A binder for this porin from Acidithiobacillus must cover a chemically mixed surface. The site consists mostly of β-strands, on which glycines and nonpolar side chains lie among acidic and basic residues, so hydrophobic packing has to be reconciled with the needs of nearby charges. All structures and binding effects described here are computed, and none has been measured.

The target sequence is: MNHNALGNESQIYGVDYEYSAGPWMIEPYFQYMHTPKAPLLGVTHAFDNYGGALLADYSFTNTVSLGARAEYLEVGGKPGEKLNSAAIGLTDLPADSHAWSITLTPTYQSGGFFARAELSYVTASCPTGYGFSGANGTNTTQLRGMVETGFMF

The binder is a nanobody, which starts as: QVQLQESGGGLVQAGGSLRLSCAASGSSIDNYILGWYRQAPGKQRELVAHSIGAFFAMYADSVKGRFTISRDNAKNTVYLQMNSLKPEDTAVYYCNAKEFFGFKGSPSYWGQGTQVTVSS

A model of the two together, with the target as the first chain:
Amino acid sequence: MNHNALGNESQIYGVDYEYSAGPWMIEPYFQYMHTPKAPLLGVTHAFDNYGGALLADYSFTNTVSLGARAEYLEVGGKPGEKLNSAAIGLTDLPADSHAWSITLTPTYQSGGFFARAELSYVTASCPTGYGFSGANGTNTTQLRGMVETGFMF
Amino acid sequence: QVQLQESGGGLVQAGGSLRLSCAASGSSIDNYILGWYRQAPGKQRELVAHSIGAFFAMYADSVKGRFTISRDNAKNTVYLQMNSLKPEDTAVYYCNAKEFFGFKGSPSYWGQGTQVTVSS
């Protein structure tokens, strides 16, 4: 069950800012979340989750750009405890985990036509026996790629 | 183009739980801000939750502590776990995807919606 969503008075603080200058668009993002202990829900120590992201897009020309996203998360608390004990995924890593990701997104757009690729890599360090993917939820890496084309009016 | 399909709605008593799913196809959800919105009869569509990047989520005050958004990038699916449901949560729930790096005219993508009805 997601015990954080069940009324432990989680305190979420975040800052997001978009900066654009010349060919650059840059968007840093930071979040901190504190969740008090809830021993009856299996959370015996408070969680302190820290992290952020840096999103950047650079326009080489009016038609070609490259986007990048880097993200980092650190989950503080009693190693192995989870705020949402039934969930498997990157938003529900156990305490004493950290994770980072990088995503690259080259884009071509001319008129209404666009083509875009994406390559994303995620890795985590989790307590023994935990992870975020795979059949048993124990994999700690993921590499994904995609290509998309279409028209916009 | 990403295509979104919601499921998991239904009728539930107050205090109960539902889990909504939004399966995406045609594009990876990794490069999207994913969200759940809801619209009750006669009201404007309102934000319920965002999943931002791989690690972060934000919630409307009315659902904080009761609802949890999550994503499974390997299954290209976003979820909304809804606990402690109230009659006020009755609405059609929509999945939404919006690109991080929008170019001019970049669309927001919507699912068809799934009805959630919470009885007293």

Residues are numbered sequentially along each chain, not by an antibody scheme. Each variant is built on and compared with the incumbent, the best design up to that point.

The first variant, F103V, shrinks a CDR3 residue that rests on target T107, Q109, F114 and M152. Predicted affinity is essentially unchanged, and the starting design remains the incumbent. Valine keeps contact with F114 and M152, while binder D30 loses its backbone hydrogen bond to target R69. The full ring appears dispensable in this pose.

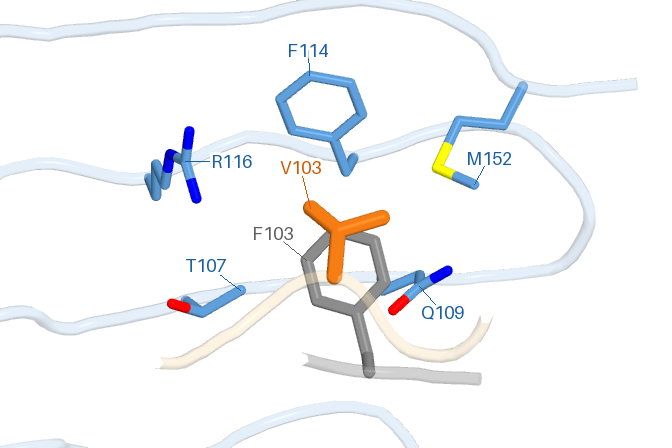
F103V beside target T107, Q109, F114 and M152, with the old side chain in gray, the new one in orange and target residues in blue. Only one of the repeated predictions is pictured each time, with dashes for its possible hydrogen bonds; some don't hold up in repeat predictions, and the text doesn't count them.

G53I/K104V alters a CDR2 glycine that grazes target R69 and E71 and a CDR3 lysine that only brushes target Q109. The pair is predicted to weaken binding greatly, and no reliable pose emerges. Such light contacts explain little, although isoleucine may crowd the loop or restrict a backbone that needs glycine's freedom.

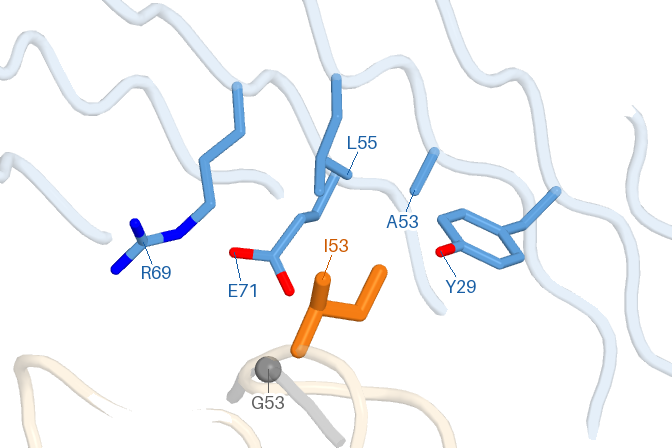
G53I with target Y29, A53, L55, R69 and E71.

In F101E/Y109H, both in CDR3, the phenylalanine being replaced lies against target M25, L55, A56, G67 and A68, whereas the tyrosine has no stable contact. Predicted affinity decreases, and the binder cannot be placed with confidence. A carboxylate on a nonpolar patch near target D57 is a plausible cause, but its effect is not isolated.

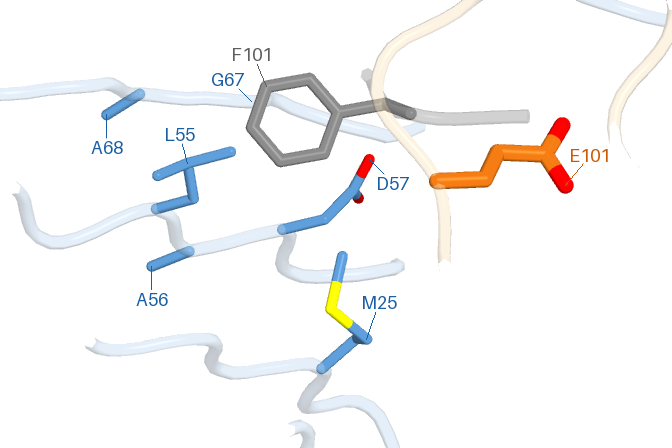
F101E, laid onto the earlier pose, with target M25, L55, A56, D57 and G67.

F55Y adds a hydroxyl to a CDR2 ring nestled among target E71, Y72, L73, L90, A99, W100 and V122. This single mutation is predicted to weaken binding sharply and leaves the pose uncertain. The largely nonpolar pocket may lack the room or the hydrogen-bond partner that the hydroxyl requires.

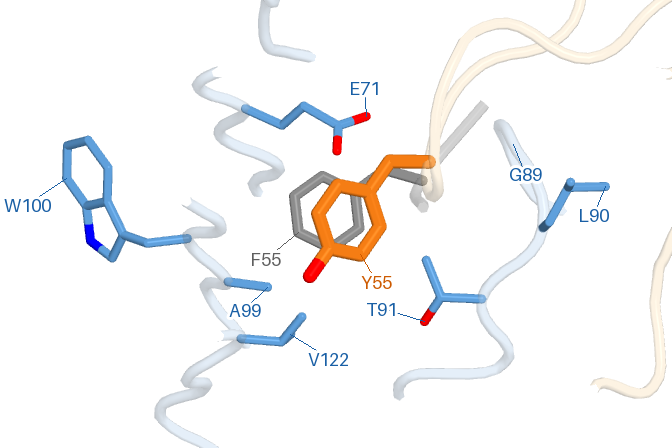
F55Y among target E71, L90, A99, W100 and V122.

F101Y/P107A adds a hydroxyl to the ring on the target's M25/L55 patch and removes a CDR3 proline that touches target M152. Predicted affinity increases, and this variant becomes the incumbent. The pose shifts: Y101 lies on target G67 and T105, and A107 makes no lasting contact. Binder K98 gains salt bridges to target E18 and E27, binder F100 reaches target M25, and binder E99 is no longer close to the like charge of target E148. Better charge pairing may account for the gain, which cannot be assigned to either mutation alone.

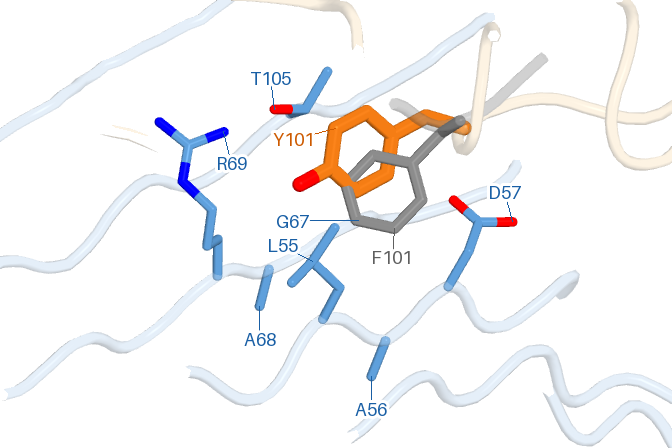
F101Y with target L55, D57, G67, R69 and T105.

S28R/F55G enlarges a CDR1 serine that contacts target M146 and strips away the ring in the pocket around target L73 and V122. Predicted affinity falls steeply, with no dependable pose. Glycine would leave the pocket empty, and arginine might be repelled by target R144.

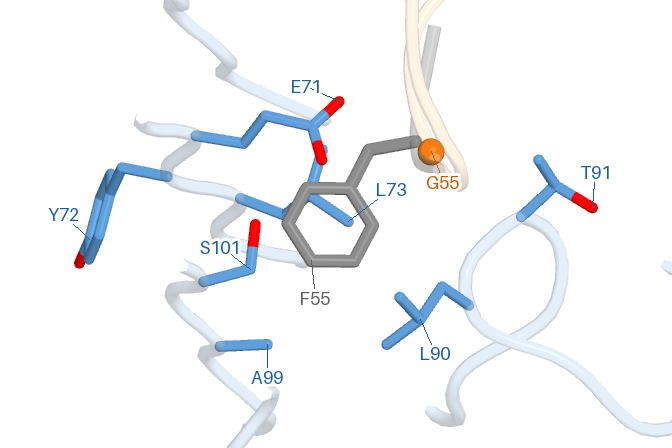
F55G with target E71, L73, L90, A99 and S101.

The neighbouring CDR2 ring, removed by F56G, covers target Y29, Q31, G51, G52 and L73. Its loss is predicted to weaken binding severely, and no convincing complex forms. Glycines on a strand leave a shallow hollow, which a flat aromatic side chain can fill and another glycine cannot.

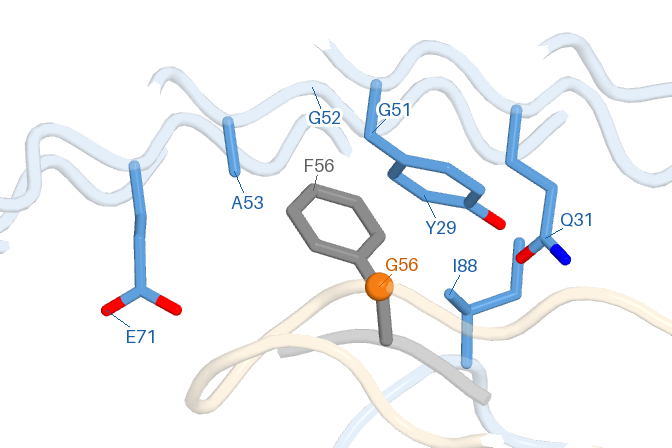
F56G with target Y29, Q31, G51, G52 and A53.

S28E/Y101R introduces charges at the serine beside target M146 and at the tyrosine lying on target G67 and T105. The result is a large decrease in predicted affinity and an unresolved pose. Glutamate could be repelled by target E148, and arginine gives up the ring's packing, so either may be responsible.

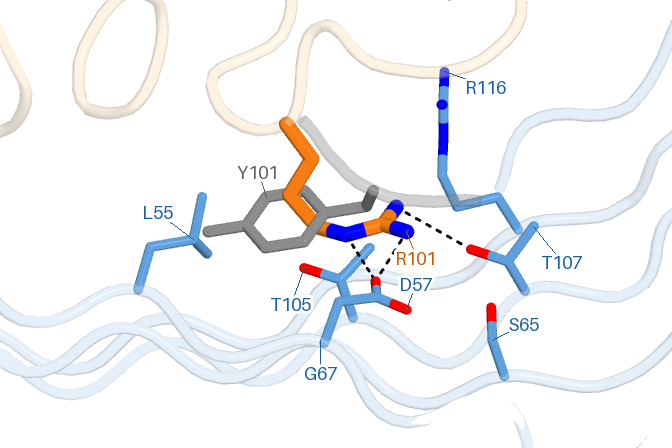
Y101R with target D57, S65, G67, T105 and R116.

S28L/F55Q again changes the serine next to target M146 and the phenylalanine in the L73/V122 pocket. Binding is predicted to be much weaker, with no trustworthy placement. Burying a polar amide is probably costly, although the leucine at 28 may also contribute.

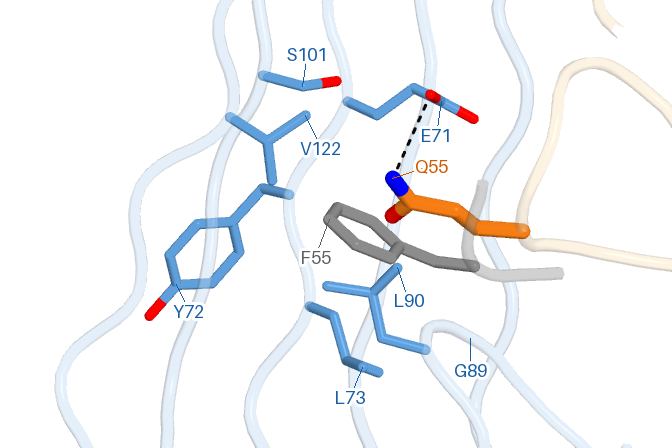
F55Q with target E71, L73, L90, S101 and V122.

A54R/F103W enlarges a CDR2 alanine, whose backbone hydrogen-bonds to target E71, and the CDR3 ring that now sits on target S59, N62 to S65 and Q109. Predicted affinity decreases. R54 keeps the backbone bond, touches target V122 and hydrogen-bonds to target Q142, but it also approaches the positive charge of target R144. The pose shifts, W103 moves to target M25, and the salt bridge from binder K98 to target E27 is lost. Repulsion and a displaced CDR3 seem to outweigh the new contacts.

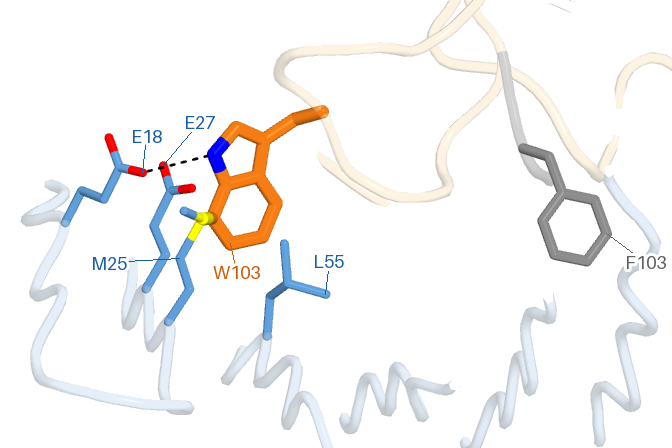
F103W, with the old binder laid onto the new pose, beside target E18, M25, E27 and L55.

I52L/Y101W changes a CDR2 isoleucine that touches target Y29 and the tyrosine over target G67 and T105. This combination is predicted to weaken binding. L52 keeps Y29 and adds target L55, but W101 only skims target L55 and D57, and binder K98 loses its salt bridge to target E27. The indole may be too bulky to lie where tyrosine does.

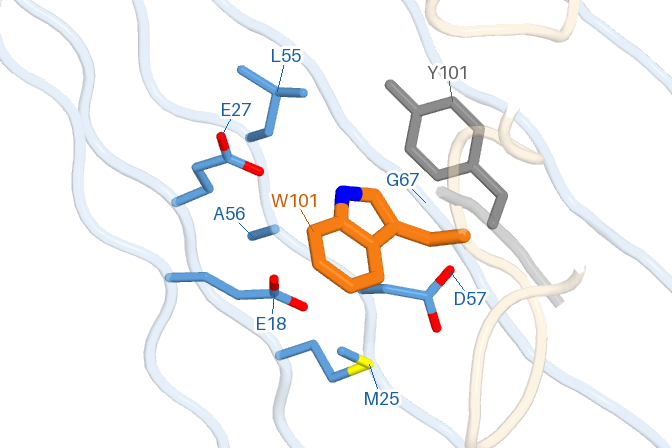
Y101W with target M25, E27, L55, D57 and G67.

F100Y/Y101E alters adjacent CDR3 rings, the first lying on target M25, I26, E27, L55 and A56, the second on target G67 and T105. Predicted affinity drops markedly, and the pose is ill-defined. As with F101E/Y109H, an acid near target D57 is suspect, though the added hydroxyl at 100 cannot be excluded.

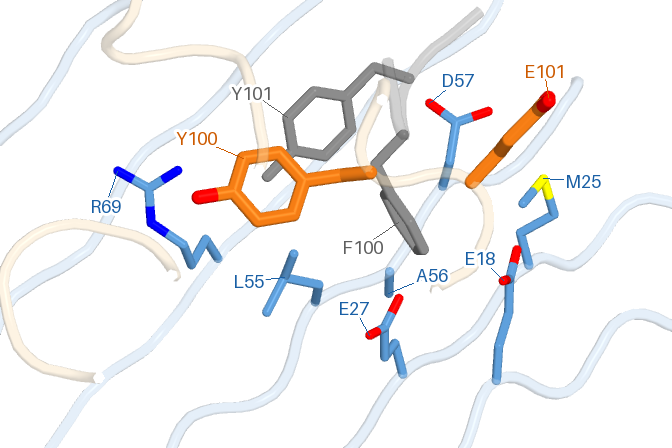
F100Y/Y101E, laid onto the earlier pose, with target M25, E27, L55, A56 and D57.

F56K puts a flexible, charged chain in place of the ring covering target Y29, Q31, G51 and G52. A large loss of affinity is predicted, again without a credible pose. Together with F56G, this suggests that the hollow needs a broad, uncharged face.

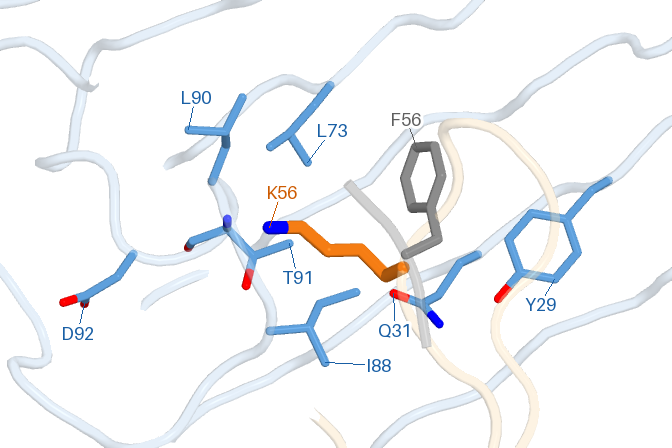
F56K, laid onto the earlier pose, with target Y29, Q31, L73, I88 and L90.

F55L substitutes a smaller, aliphatic side chain for the ring contacting target E71, L73, A99, W100, S101 and V122. It is predicted to strengthen binding greatly and is carried into the incumbent. Leucine retains all these contacts, and the backbone at binder positions 53 and 55 now hydrogen-bonds to target E71. Binder F56 also extends onto target F30 and A53. Leucine probably fills the pocket while letting the loop settle closer, whereas tyrosine is bulkier, glutamine polar and glycine too small.

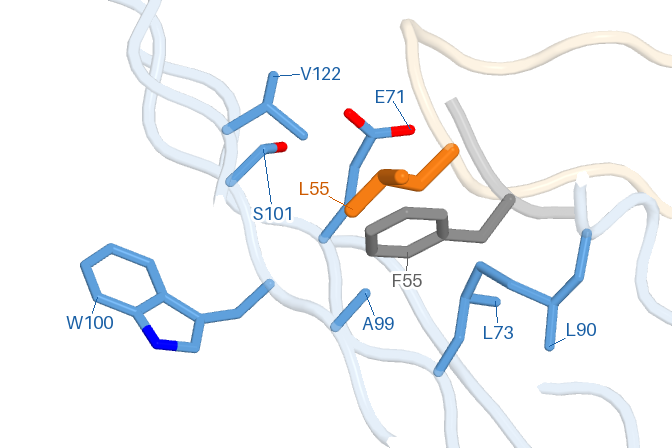
F55L among target E71, L73, L90, A99 and V122.

N31T/Y59D changes a CDR1 asparagine resting on target R116 and a CDR2 tyrosine that lies on target A87, I88 and G89 and hydrogen-bonds through its backbone to target Q31. Predicted affinity increases, making this the incumbent. T31 hydrogen-bonds to R116 and also contacts target E118 and M146, while D59 keeps the backbone bond but gives up the ring's packing. Threonine's hydroxyl and methyl seem suited to this mixed patch, although the mutations are not tested separately.

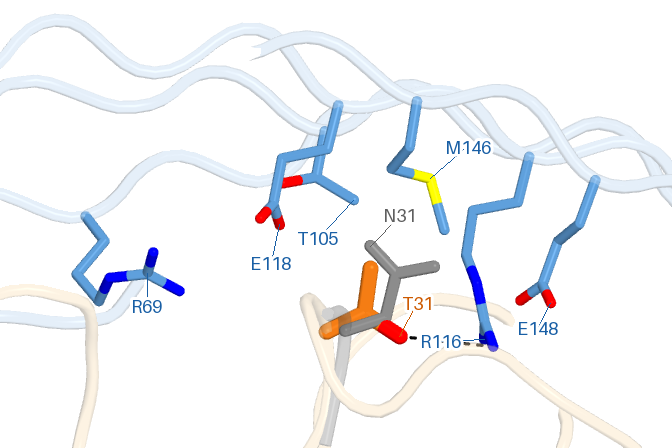
N31T with target R116, E118, M146 and E148.

F56Y/S106H modifies the ring spanning target Y29 to Q31, G51 to A53 and E71, along with a CDR3 serine hydrogen-bonded to target E18. Binding is predicted to stay about the same, so the incumbent stands. Y56 preserves the packing and adds a hydrogen bond to the backbone of target F30. H106 keeps the bond to E18 and touches target M25, but binder D59 loses its bond to target Q31. The gains and losses may simply cancel.

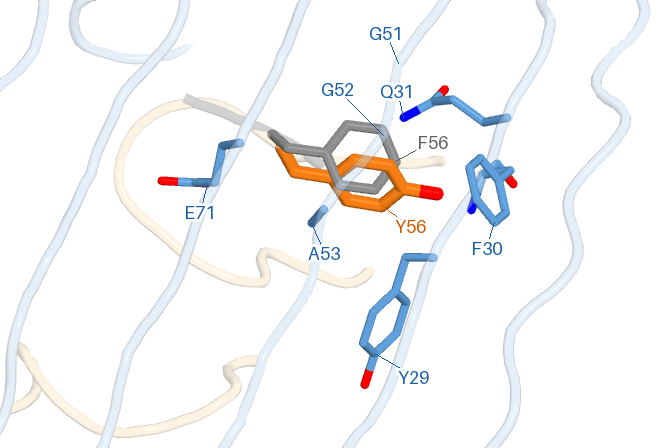
F56Y with target Y29, F30, Q31, G51 and G52.

The best design overall carries N31T/F55L/Y59D/F101Y/P107A. It is predicted to bind far more strongly than the starting nanobody, and its interface is modelled with confidence.

Its sequence is: QVQLQESGGGLVQAGGSLRLSCAASGSSIDTYILGWYRQAPGKQRELVAHSIGALFAMDADSVKGRFTISRDNAKNTVYLQMNSLKPEDTAVYYCNAKEFYGFKGSASYWGQGTQVTVSS

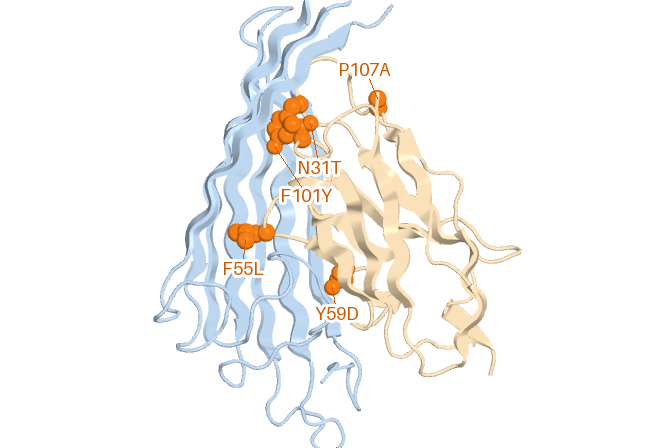
The final complex, with the target in pale blue, the binder in pale orange and the side chains that differ from the start as orange spheres.

The predictions for this target favor, above all, a closely fitted CDR2. Binder position 55 is best served by leucine in the pocket around target L73, A99 and V122, and position 56 by phenylalanine or tyrosine over target G51 and G52, with the loop's backbone hydrogen-bonded to target E71. In CDR3, the favored arrangement has phenylalanine at 100 on the target's M25/L55 patch and tyrosine at 101 over target G67, while position 103 tolerates valine, at least in the starting pose. Polar contacts complete the interface: binder D30 pairs with target R144, K98 with target E27, and both E99 and T31 with target R116.

The predictions argue against tyrosine at binder position 55 and against glycine or lysine at 56. On the less direct evidence of paired mutations, they also disfavor glycine or glutamine at 55, a charge or tryptophan at 101, and bulky side chains at 53 and 54.